# Design review: a minibinder for cyanobacterial arsenate reductase

Target, arsenate reductase from Cyanobacteriota: MPLQVYGIPTCGTCKKALKWLDDRSIAYTFINTKDDPPANAEVKNWVSTLGAKPMRNTSGQSYRALGEEKQTWTDKQWIDAFSSDAMLIKRPLFVKDGTAIAVGFKETALEQALK

Starting binder, 72 residues: NKLIIKKLIYKKFIKESVDAFEQYFDQWKGDNPDNQSPEEVAAFKKDLLKNKDFIEDLEETYKSFIKAVKAV

Structure prediction before any mutation:
């Protein structure tokens, strides 16, 4: 399966990642999580490999709008939150052959994950 | 030359620290496409200094820097 890249096309980090992939002729499918949010089962699978902590977007209004109970949430509770509001998921998120392999864009980490 | 190597390690540390900030800022800009006034940017930066995940990322970067300098 080609690499799947989940994110928002206007996000600077997503644009950097897609350019990096294009420059290396790496095939991918871009999935706009705002228009096509991931299902609960997909998010559960991603959290099982990455953990919820590296996946959470703590920069935005969605995170700030969560109550203080988020500080004690389990991975199960985070899976439900991510499924309910994809803006809580850090971007870009990379999936290869159904497995989440990286989140956020760091060139050396992505290179290693794609080996 | 050990001094040259330490200077390169320091430059990497600075770049990684700037990169960490930019990742959080880019996430915030993507979340807030309609309101990025100087006032809103200043508020984000102030809030980021209280962001536990960001501070931990900076701490991890600093620990890696110290370990690398000591290995020279």
């Amino acid at each position: 399966m080609p690499l799947q890249v989940y994110g928002i096309p206007t996000c600077g980090t997503c644009k950097k990642a897609l350019k990096w992939l294009d420059d290396r002729s790496i095939a991918y499918t871009f999935i706009n999580t705002k228009d096509d949010p991931p299902a609960n089962a997909e998010v559960k699978n991603w959290v099982s490999t990455l953990g919820a902590k590296p996946m959470r977007n703590t920069s935005g209004q969605s995170y700030r709008a969560l109550g203080e109970e988020k500080q004690t949430w389990t991975d199960k509770q985070w899976i439900d939150a991510f499924s309910s509001d994809a803006m809580l998921i850090k971007r870009p998120l990379f999936v290869k052959d159904g497995t989440a392999i990286a989140v956020g864009f760091k060139e050396t980490a992505l290179e290693q994950a794609l080996k | 030359n050990k001094l040259i190597i330490k200077k390169l390690i320091y430059k990497k540390f600075i770049k990684e620290s700037v990169d960490a900030f930019e990742q959080y800022f880019d996430q915030w800009k993507g979340d807030n496409p309609d309101n990025q006034s100087p006032e809103e940017v200043a508020a984000f930066k102030k809030d980021l200094l209280k962001n536990k995940d960001f501070i931990e990322d900076l701490e991890e970067t600093y620990k890696s820097f110290i370990k690398a300098v000591k290995a020279v």

The site consists largely of loops and is rich in basic side chains. The binder's first helix lies against target Gly12, Thr13, Ser59 and Arg91, while acidic residues on its third helix meet target Lys53 and Arg56. All structures and outcomes here are computed, and only experiments could confirm them.

## 1. Gln23→Asn

With Gln23→Asn, the mutant ranks about level with the starting design. In the binder's first helix, glutamine only grazes target Thr13, Phe105 and Lys106, whereas the shorter amide hydrogen-bonds to the Phe105 backbone. That bond brings no clear benefit here, and the edit is not kept.

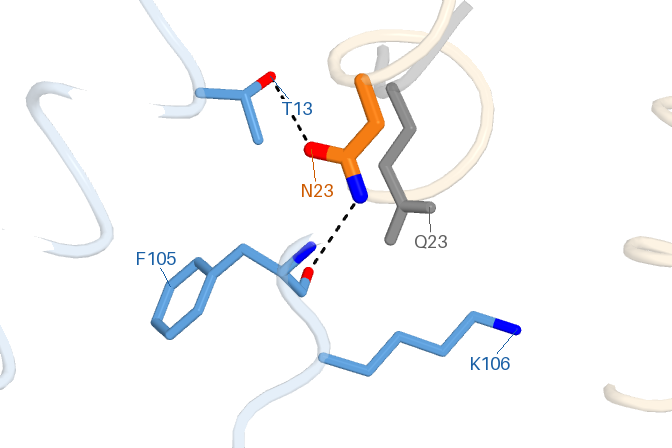
Gln23→Asn, with the old side chain in gray, the new one in orange, and target Thr13, Phe105 and Lys106 in blue. The close-ups each come from a single predicted structure, whose polar contacts are dashed; a bond that most other predictions lack is treated as absent in the text.

## 2. Tyr24→Phe

Tyr24→Phe leaves predicted binding essentially unchanged. This first-helix residue hydrogen-bonds to target Ser59 through its backbone, which phenylalanine does too, so the hydroxyl appears dispensable. Elsewhere, binder Lys15 gains a salt bridge to target Glu107 and binder Gln27 meets target Asn57, without a net gain. Tyrosine stays.

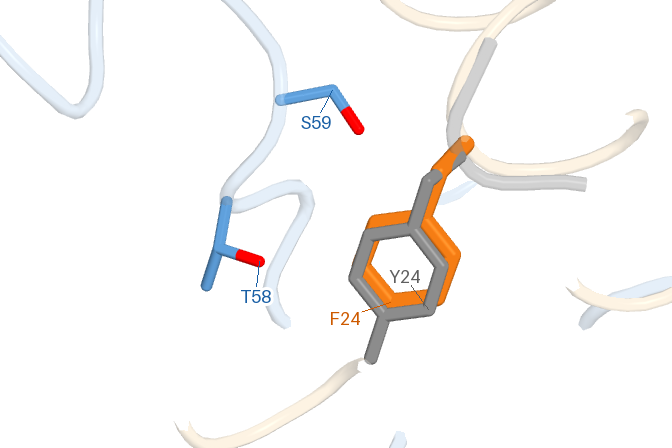
Tyr24→Phe beside target Thr58 and Ser59.

## 3. Gln27→Ile

The Gln27→Ile mutant ranks far worse. Glutamine, in the first helix, rests against target Arg91 and hydrogen-bonds with it, involving the backbone of each residue. With isoleucine, no reliable complex emerges. A side chain that branches at its β-carbon may crowd this close approach of the two chains. The edit is dropped.

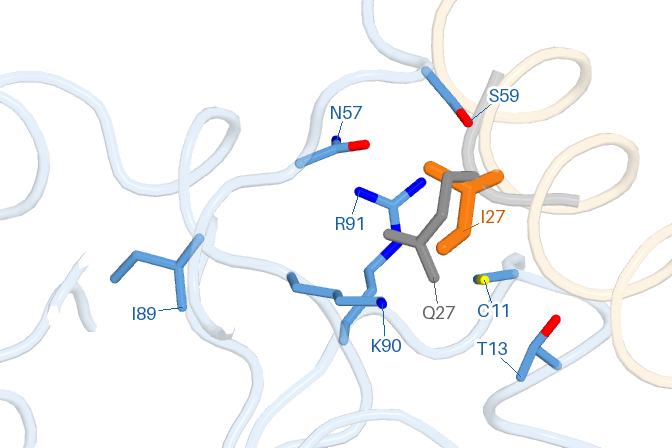
Gln27→Ile among target Asn57, Ile89, Lys90 and Arg91.

## 4. Asp53→Glu

Asp53→Glu makes little difference to the ranking. Either acid at this third-helix position forms a salt bridge with target Arg56, and the longer glutamate also touches target Thr58. Keeping the charge seems to matter more than the exact reach, and aspartate is retained.

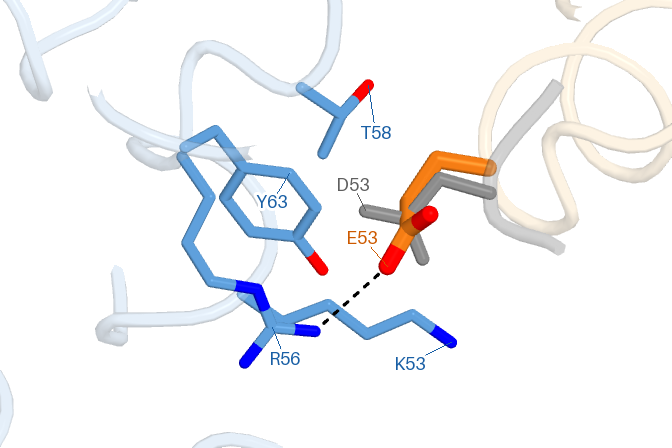
Asp53→Glu near target Lys53, Arg56, Thr58 and Tyr63.

## 5. Tyr24→Val

After Tyr24→Val, the binder is predicted to bind more weakly. The backbone hydrogen bond to target Ser59 survives, but binder Asp26 stops packing against target Gly12. New contacts, including a salt bridge from binder Asp57 to target Lys53, do not compensate. Since phenylalanine is tolerated, the cost may lie in losing the ring or in valine's poor fit to a helix. The starting design remains the best design so far.

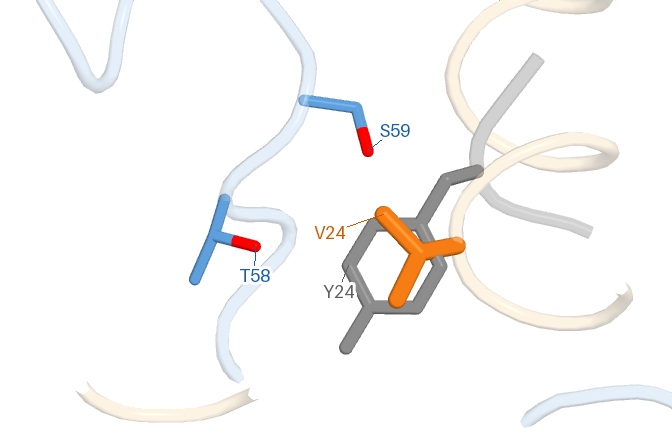
Tyr24→Val next to target Thr58 and Ser59.

## 6. Ile14→Val

The Ile14→Val mutant ranks about the same as the best design so far. Neither side chain at this first-helix position makes a lasting contact with the target, which fits the small effect of removing one carbon. The edit is not adopted.

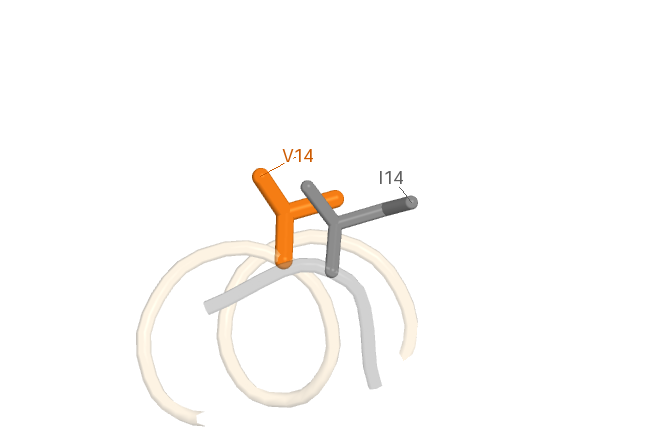
Ile14→Val, with no target residue near enough to be drawn.

## 7. Asp26→Pro

Asp26→Pro is predicted to bind far worse. The first-helix aspartate lies against target Gly12, hydrogen-bonds to Thr13 and pairs with Lys16. Proline has neither the carboxylate nor the backbone NH used in helical hydrogen bonding, and either loss could explain why the mutant cannot be placed with confidence. Aspartate stays.

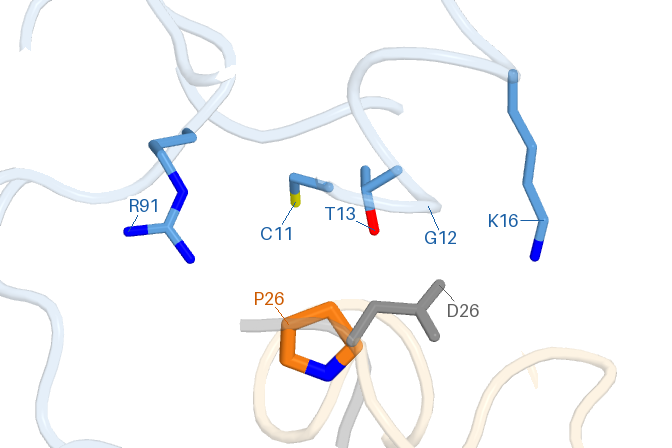
Asp26→Pro laid onto the earlier design's pose, near target Gly12, Thr13, Lys16 and Arg91.

## 8. Asp26→Arg, Asp31→Ile and Asn32→His

Together, Asp26→Arg, Asp31→Ile and Asn32→His rank far worse and give no dependable binding mode. Arginine puts a positive charge where an acid paired with target Lys16. In the loop after the first helix, isoleucine cannot reproduce the old salt bridge to target Arg91 or hydrogen bond to target Asn57, and histidine replaces a partner of target Gln61. Losing acids at a basic site is a plausible cause, but no single edit can be blamed. None is kept.

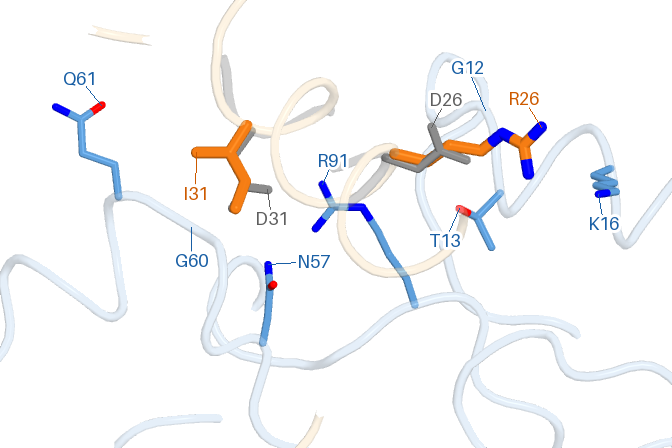
Asp26→Arg and Asp31→Ile with target Thr13, Lys16, Asn57, Gln61 and Arg91.

## 9. Gln27→Asn

With Gln27→Asn, the binder is predicted to bind more tightly. Asparagine preserves the interactions with target Arg91 and adds packing against target Asn57, along with a hydrogen bond to it from the binder's backbone. The shorter side chain may let the helix settle against both target loops.

Other contacts shift too. Binder Lys15 pairs with target Glu107, binder Asp26 loses its salt bridge to target Lys16, and binder Asp31 leaves target Asn57 and Gly60. This mutant becomes the best design so far.

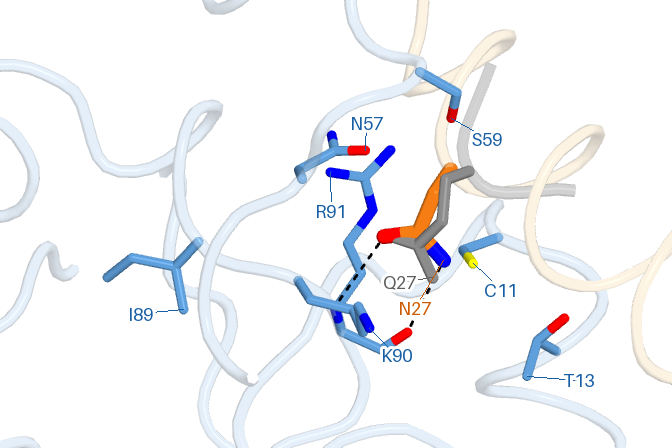
Gln27→Asn among target Asn57, Ser59, Lys90 and Arg91.

## 10. Tyr24→Gln, Asp53→Tyr and Glu56→Gln

The mutant carrying Tyr24→Gln, Asp53→Tyr and Glu56→Gln ranks worse. Binder Gln24 hydrogen-bonds to target Ser59 but lacks the ring's packing. On the binder's third helix, Tyr53 trades salt bridges with target Lys53 and Arg56 for packing against target Lys53 and Thr58, while binder Gln56 loses hold of target Lys53. The lost charge pairing probably contributes, though it cannot be separated from the change at position 24. All three edits are discarded.

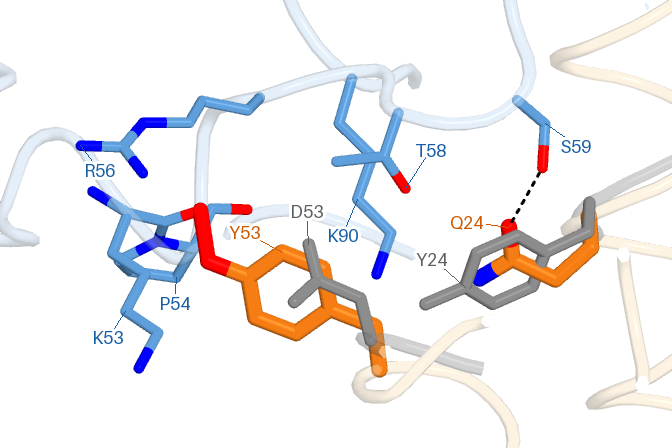
Asp53→Tyr and Tyr24→Gln near target Lys53, Arg56, Thr58 and Ser59.

## 11. Asn27→Gln, Trp28→Pro and Thr61→Asp

Combining Asn27→Gln, Trp28→Pro and Thr61→Asp makes predicted binding far worse. The binder docks differently: position 27 leaves target Asn57 and Arg91, and position 28 leaves target Ser59. Binder position 61, previously without a stable contact, forms a salt bridge from the third helix to target Lys106. Proline may distort the first helix, although its effect is not isolated. The edits are set aside.

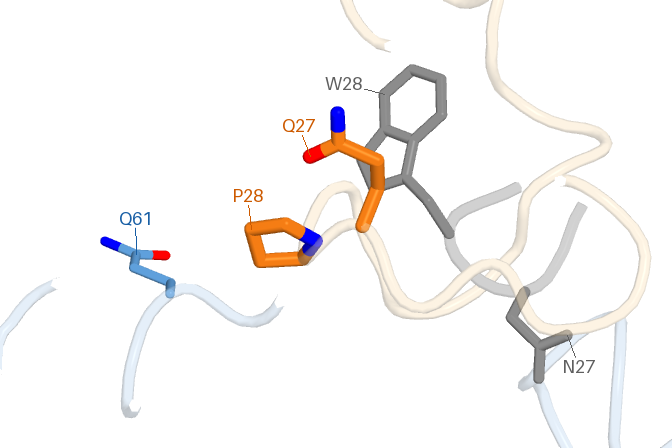
Asn27→Gln and Trp28→Pro near target Gln61, with the old binder laid onto the new pose.

## 12. Lys15→Arg

Lys15→Arg has no appreciable effect on the ranking. Lysine reaches from the first helix to form a salt bridge with target Glu107, whereas arginine finds no consistent partner. That bridge may be worth little, or new contacts, such as those from binder Asp31 to target Gly60 and Gln61, may offset its loss. Lysine is retained.

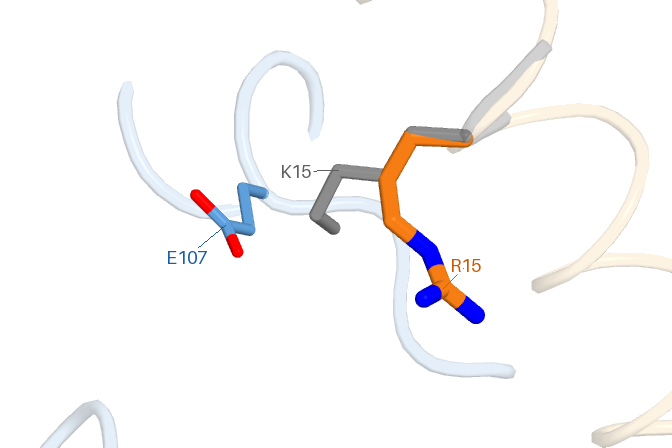
Lys15→Arg beside target Glu107.

## 13. Trp28→Tyr, Asp31→Val and Asp47→Pro

With Trp28→Tyr, Asp31→Val and Asp47→Pro, the mutant ranks far worse, and its position on the target is uncertain. The edits shrink the ring that lies against target Ser59, remove an acid now paired with target Lys34, and put proline into the second helix where aspartate only brushes target Arg64. Lost contacts and a disturbed fold are both possible causes. None of the edits goes forward.

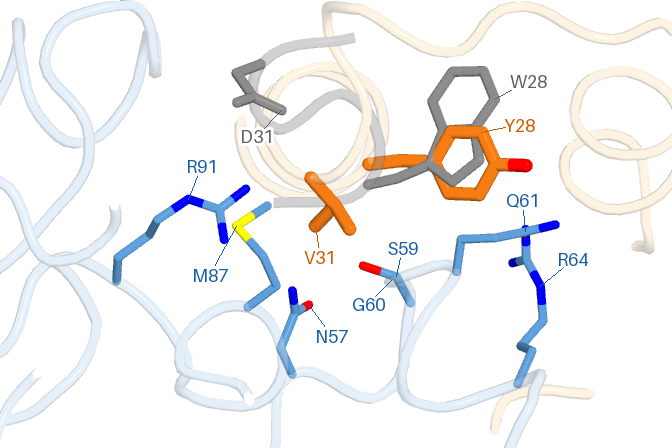
Asp31→Val and Trp28→Tyr laid onto the earlier design's pose, near target Ser59, Gly60, Gln61 and Arg91.

## 14. Trp28→Thr

The Trp28→Thr mutant is predicted to bind far more weakly. Tryptophan packs against target Ser59, while threonine only skims Ser59, Gly60 and Arg91. Binder Asp53 also loses its salt bridge to target Lys53. This single edit shows that position 28 matters in the predictions, probably because the broad indole covers the target loop as a small, β-branched side chain cannot. Tryptophan stays.

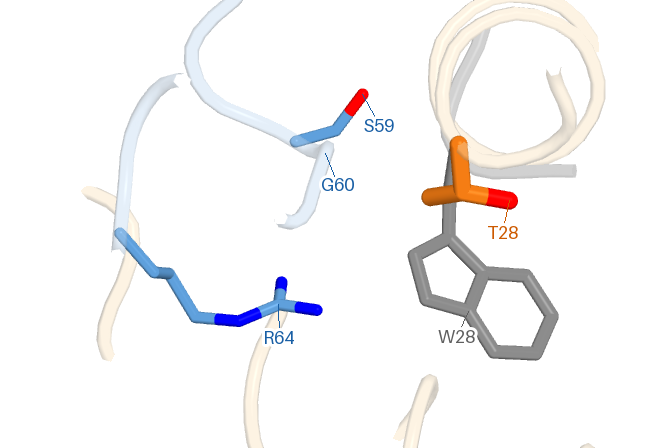
Trp28→Thr next to target Ser59, Gly60 and Arg64.

## 15. Lys15→Met, Asp26→Glu and Asp53→Asn

Lys15→Met, Asp26→Glu and Asp53→Asn together rank far worse, with no trustworthy complex. Methionine cannot form the salt bridge to target Glu107, nor asparagine those to target Lys53 and Arg56. Glutamate keeps the charge at position 26 but may be too long to copy aspartate's close fit against target Gly12 and Thr13, which includes a hydrogen bond to the Thr13 backbone. Each edit's share is unknown, and all are dropped.

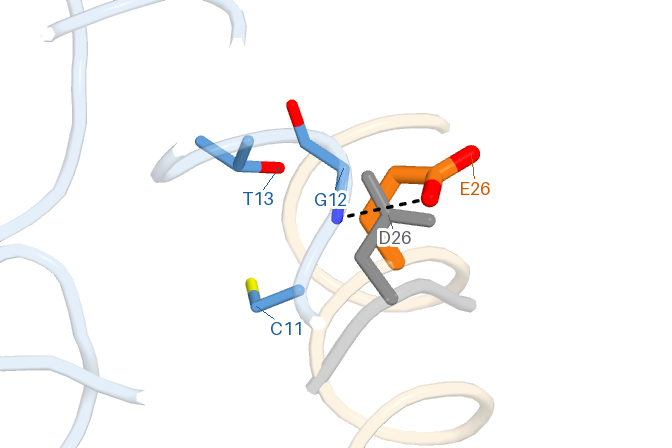
Asp26→Glu beside target Cys11, Gly12 and Thr13.

## 16. Asn27→Tyr

Asn27→Tyr is predicted to bind better. Tyrosine gives up the hydrogen bonds from its own backbone to target Asn57 and Arg91, but still packs against both, bonds to the Arg91 backbone and also reaches target Lys90. A ring can lie along the aliphatic stems of lysine and arginine, which may explain the gain. Elsewhere, binder Asp26 picks up contacts with target Cys11 and Arg91, and binder Lys12 hydrogen-bonds to target Thr108. This is now the best design so far.

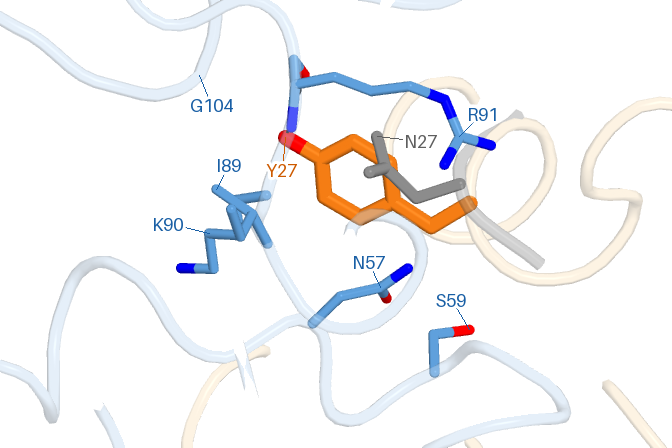
Asn27→Tyr among target Asn57, Lys90, Arg91 and Gly104.

## 17. Lys12→Arg, Gln23→Asn and Tyr27→Asn

The combination of Lys12→Arg, Gln23→Asn and Tyr27→Asn ranks better. In the binder's first helix, Arg12 replaces a hydrogen bond to target Thr108 with packing, and forms a salt bridge to target Glu111. Binder Asn23 keeps glutamine's contacts with target Thr13 and Phe105 and adds a hydrogen bond to the target's Arg91 backbone. Binder Asn27 recovers its backbone bonds, and binder Glu16 engages target Lys106 and Thr108.

Gln23→Asn alone is neutral in the starting design, and asparagine at 27 ranks below tyrosine in mutant 16. The gain could therefore come from the arginine or from the edits working together, but no mutant separates these possibilities. All three are carried forward.

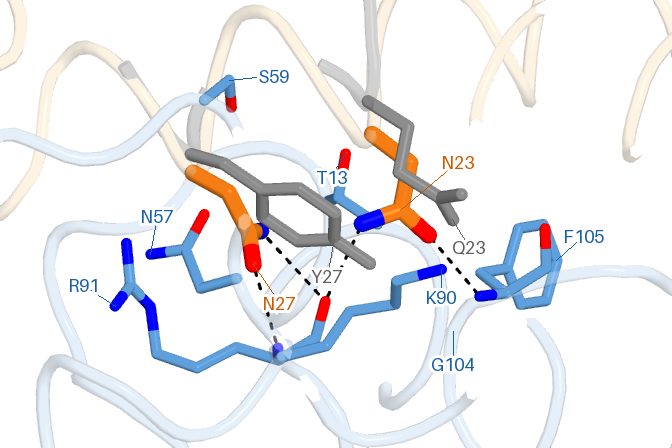
Tyr27→Asn and Gln23→Asn with target Thr13, Asn57, Arg91 and Phe105.

## 18. Arg12→Tyr, Asn27→Gln and Trp28→Met

With Arg12→Tyr, Asn27→Gln and Trp28→Met, predicted binding is far weaker. Tyrosine loses the salt bridge to target Glu111 and scarcely reaches Thr108, while binder Glu16 loses its newly gained contacts. Glutamine keeps the hydrogen bonds to target Asn57 and Arg91, and methionine still lies against target Ser59. The losses cluster near binder position 12, but earlier mutants suggest that the other two edits could also be costly. None is kept.

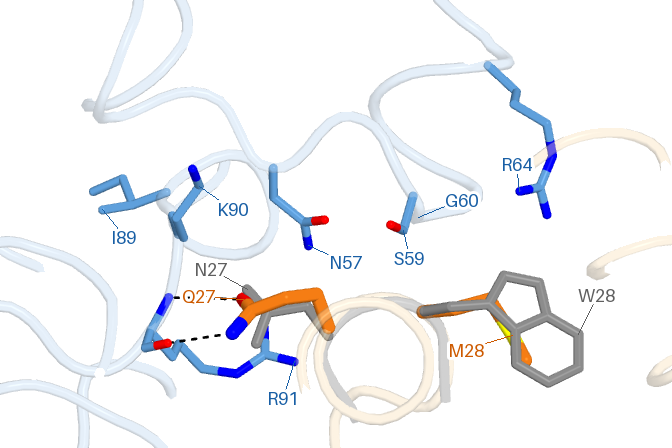
Asn27→Gln and Trp28→Met near target Asn57, Ser59, Lys90 and Arg91.

## The resulting design

Mutant 17 is the best overall, ranking far better than the start with a confidently predicted interface. Its net edits are Lys12→Arg, Gln23→Asn and Gln27→Asn.

Final sequence: NKLIIKKLIYKRFIKESVDAFENYFDNWKGDNPDNQSPEEVAAFKKDLLKNKDFIEDLEETYKSFIKAVKAV

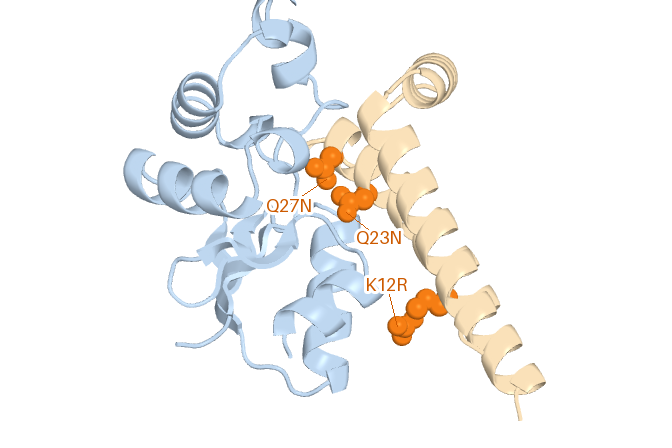
The final complex, with the target in pale blue, the binder in pale orange and the side chains that differ from the start as orange spheres.

## What this target wants from a binder

The predictions favor an interface centered on binder positions 26 to 28. Aspartate at 26 fits against target Gly12 and Thr13, and every mutant replacing it ranks far worse, although only proline is tested alone. At 27, asparagine or tyrosine suits target Asn57 and Arg91 better than glutamine does. Beside target Ser59, tryptophan is favored at 28 and an aromatic ring at 24.

Around this core, the favored design keeps acids at binder positions 31, 53 and 56, facing target Lys34, Lys53 and Arg56. It also has asparagine at 23, bonding to the target's backbone, and arginine at 12, pairing with target Glu111, though their benefit appears only in combination with the return to asparagine at 27.

The predictions argue against proline in the helices and β-branched residues at 24, 27 or 28. On the less direct evidence of combined edits, they also argue against removing the acids that face this basic site.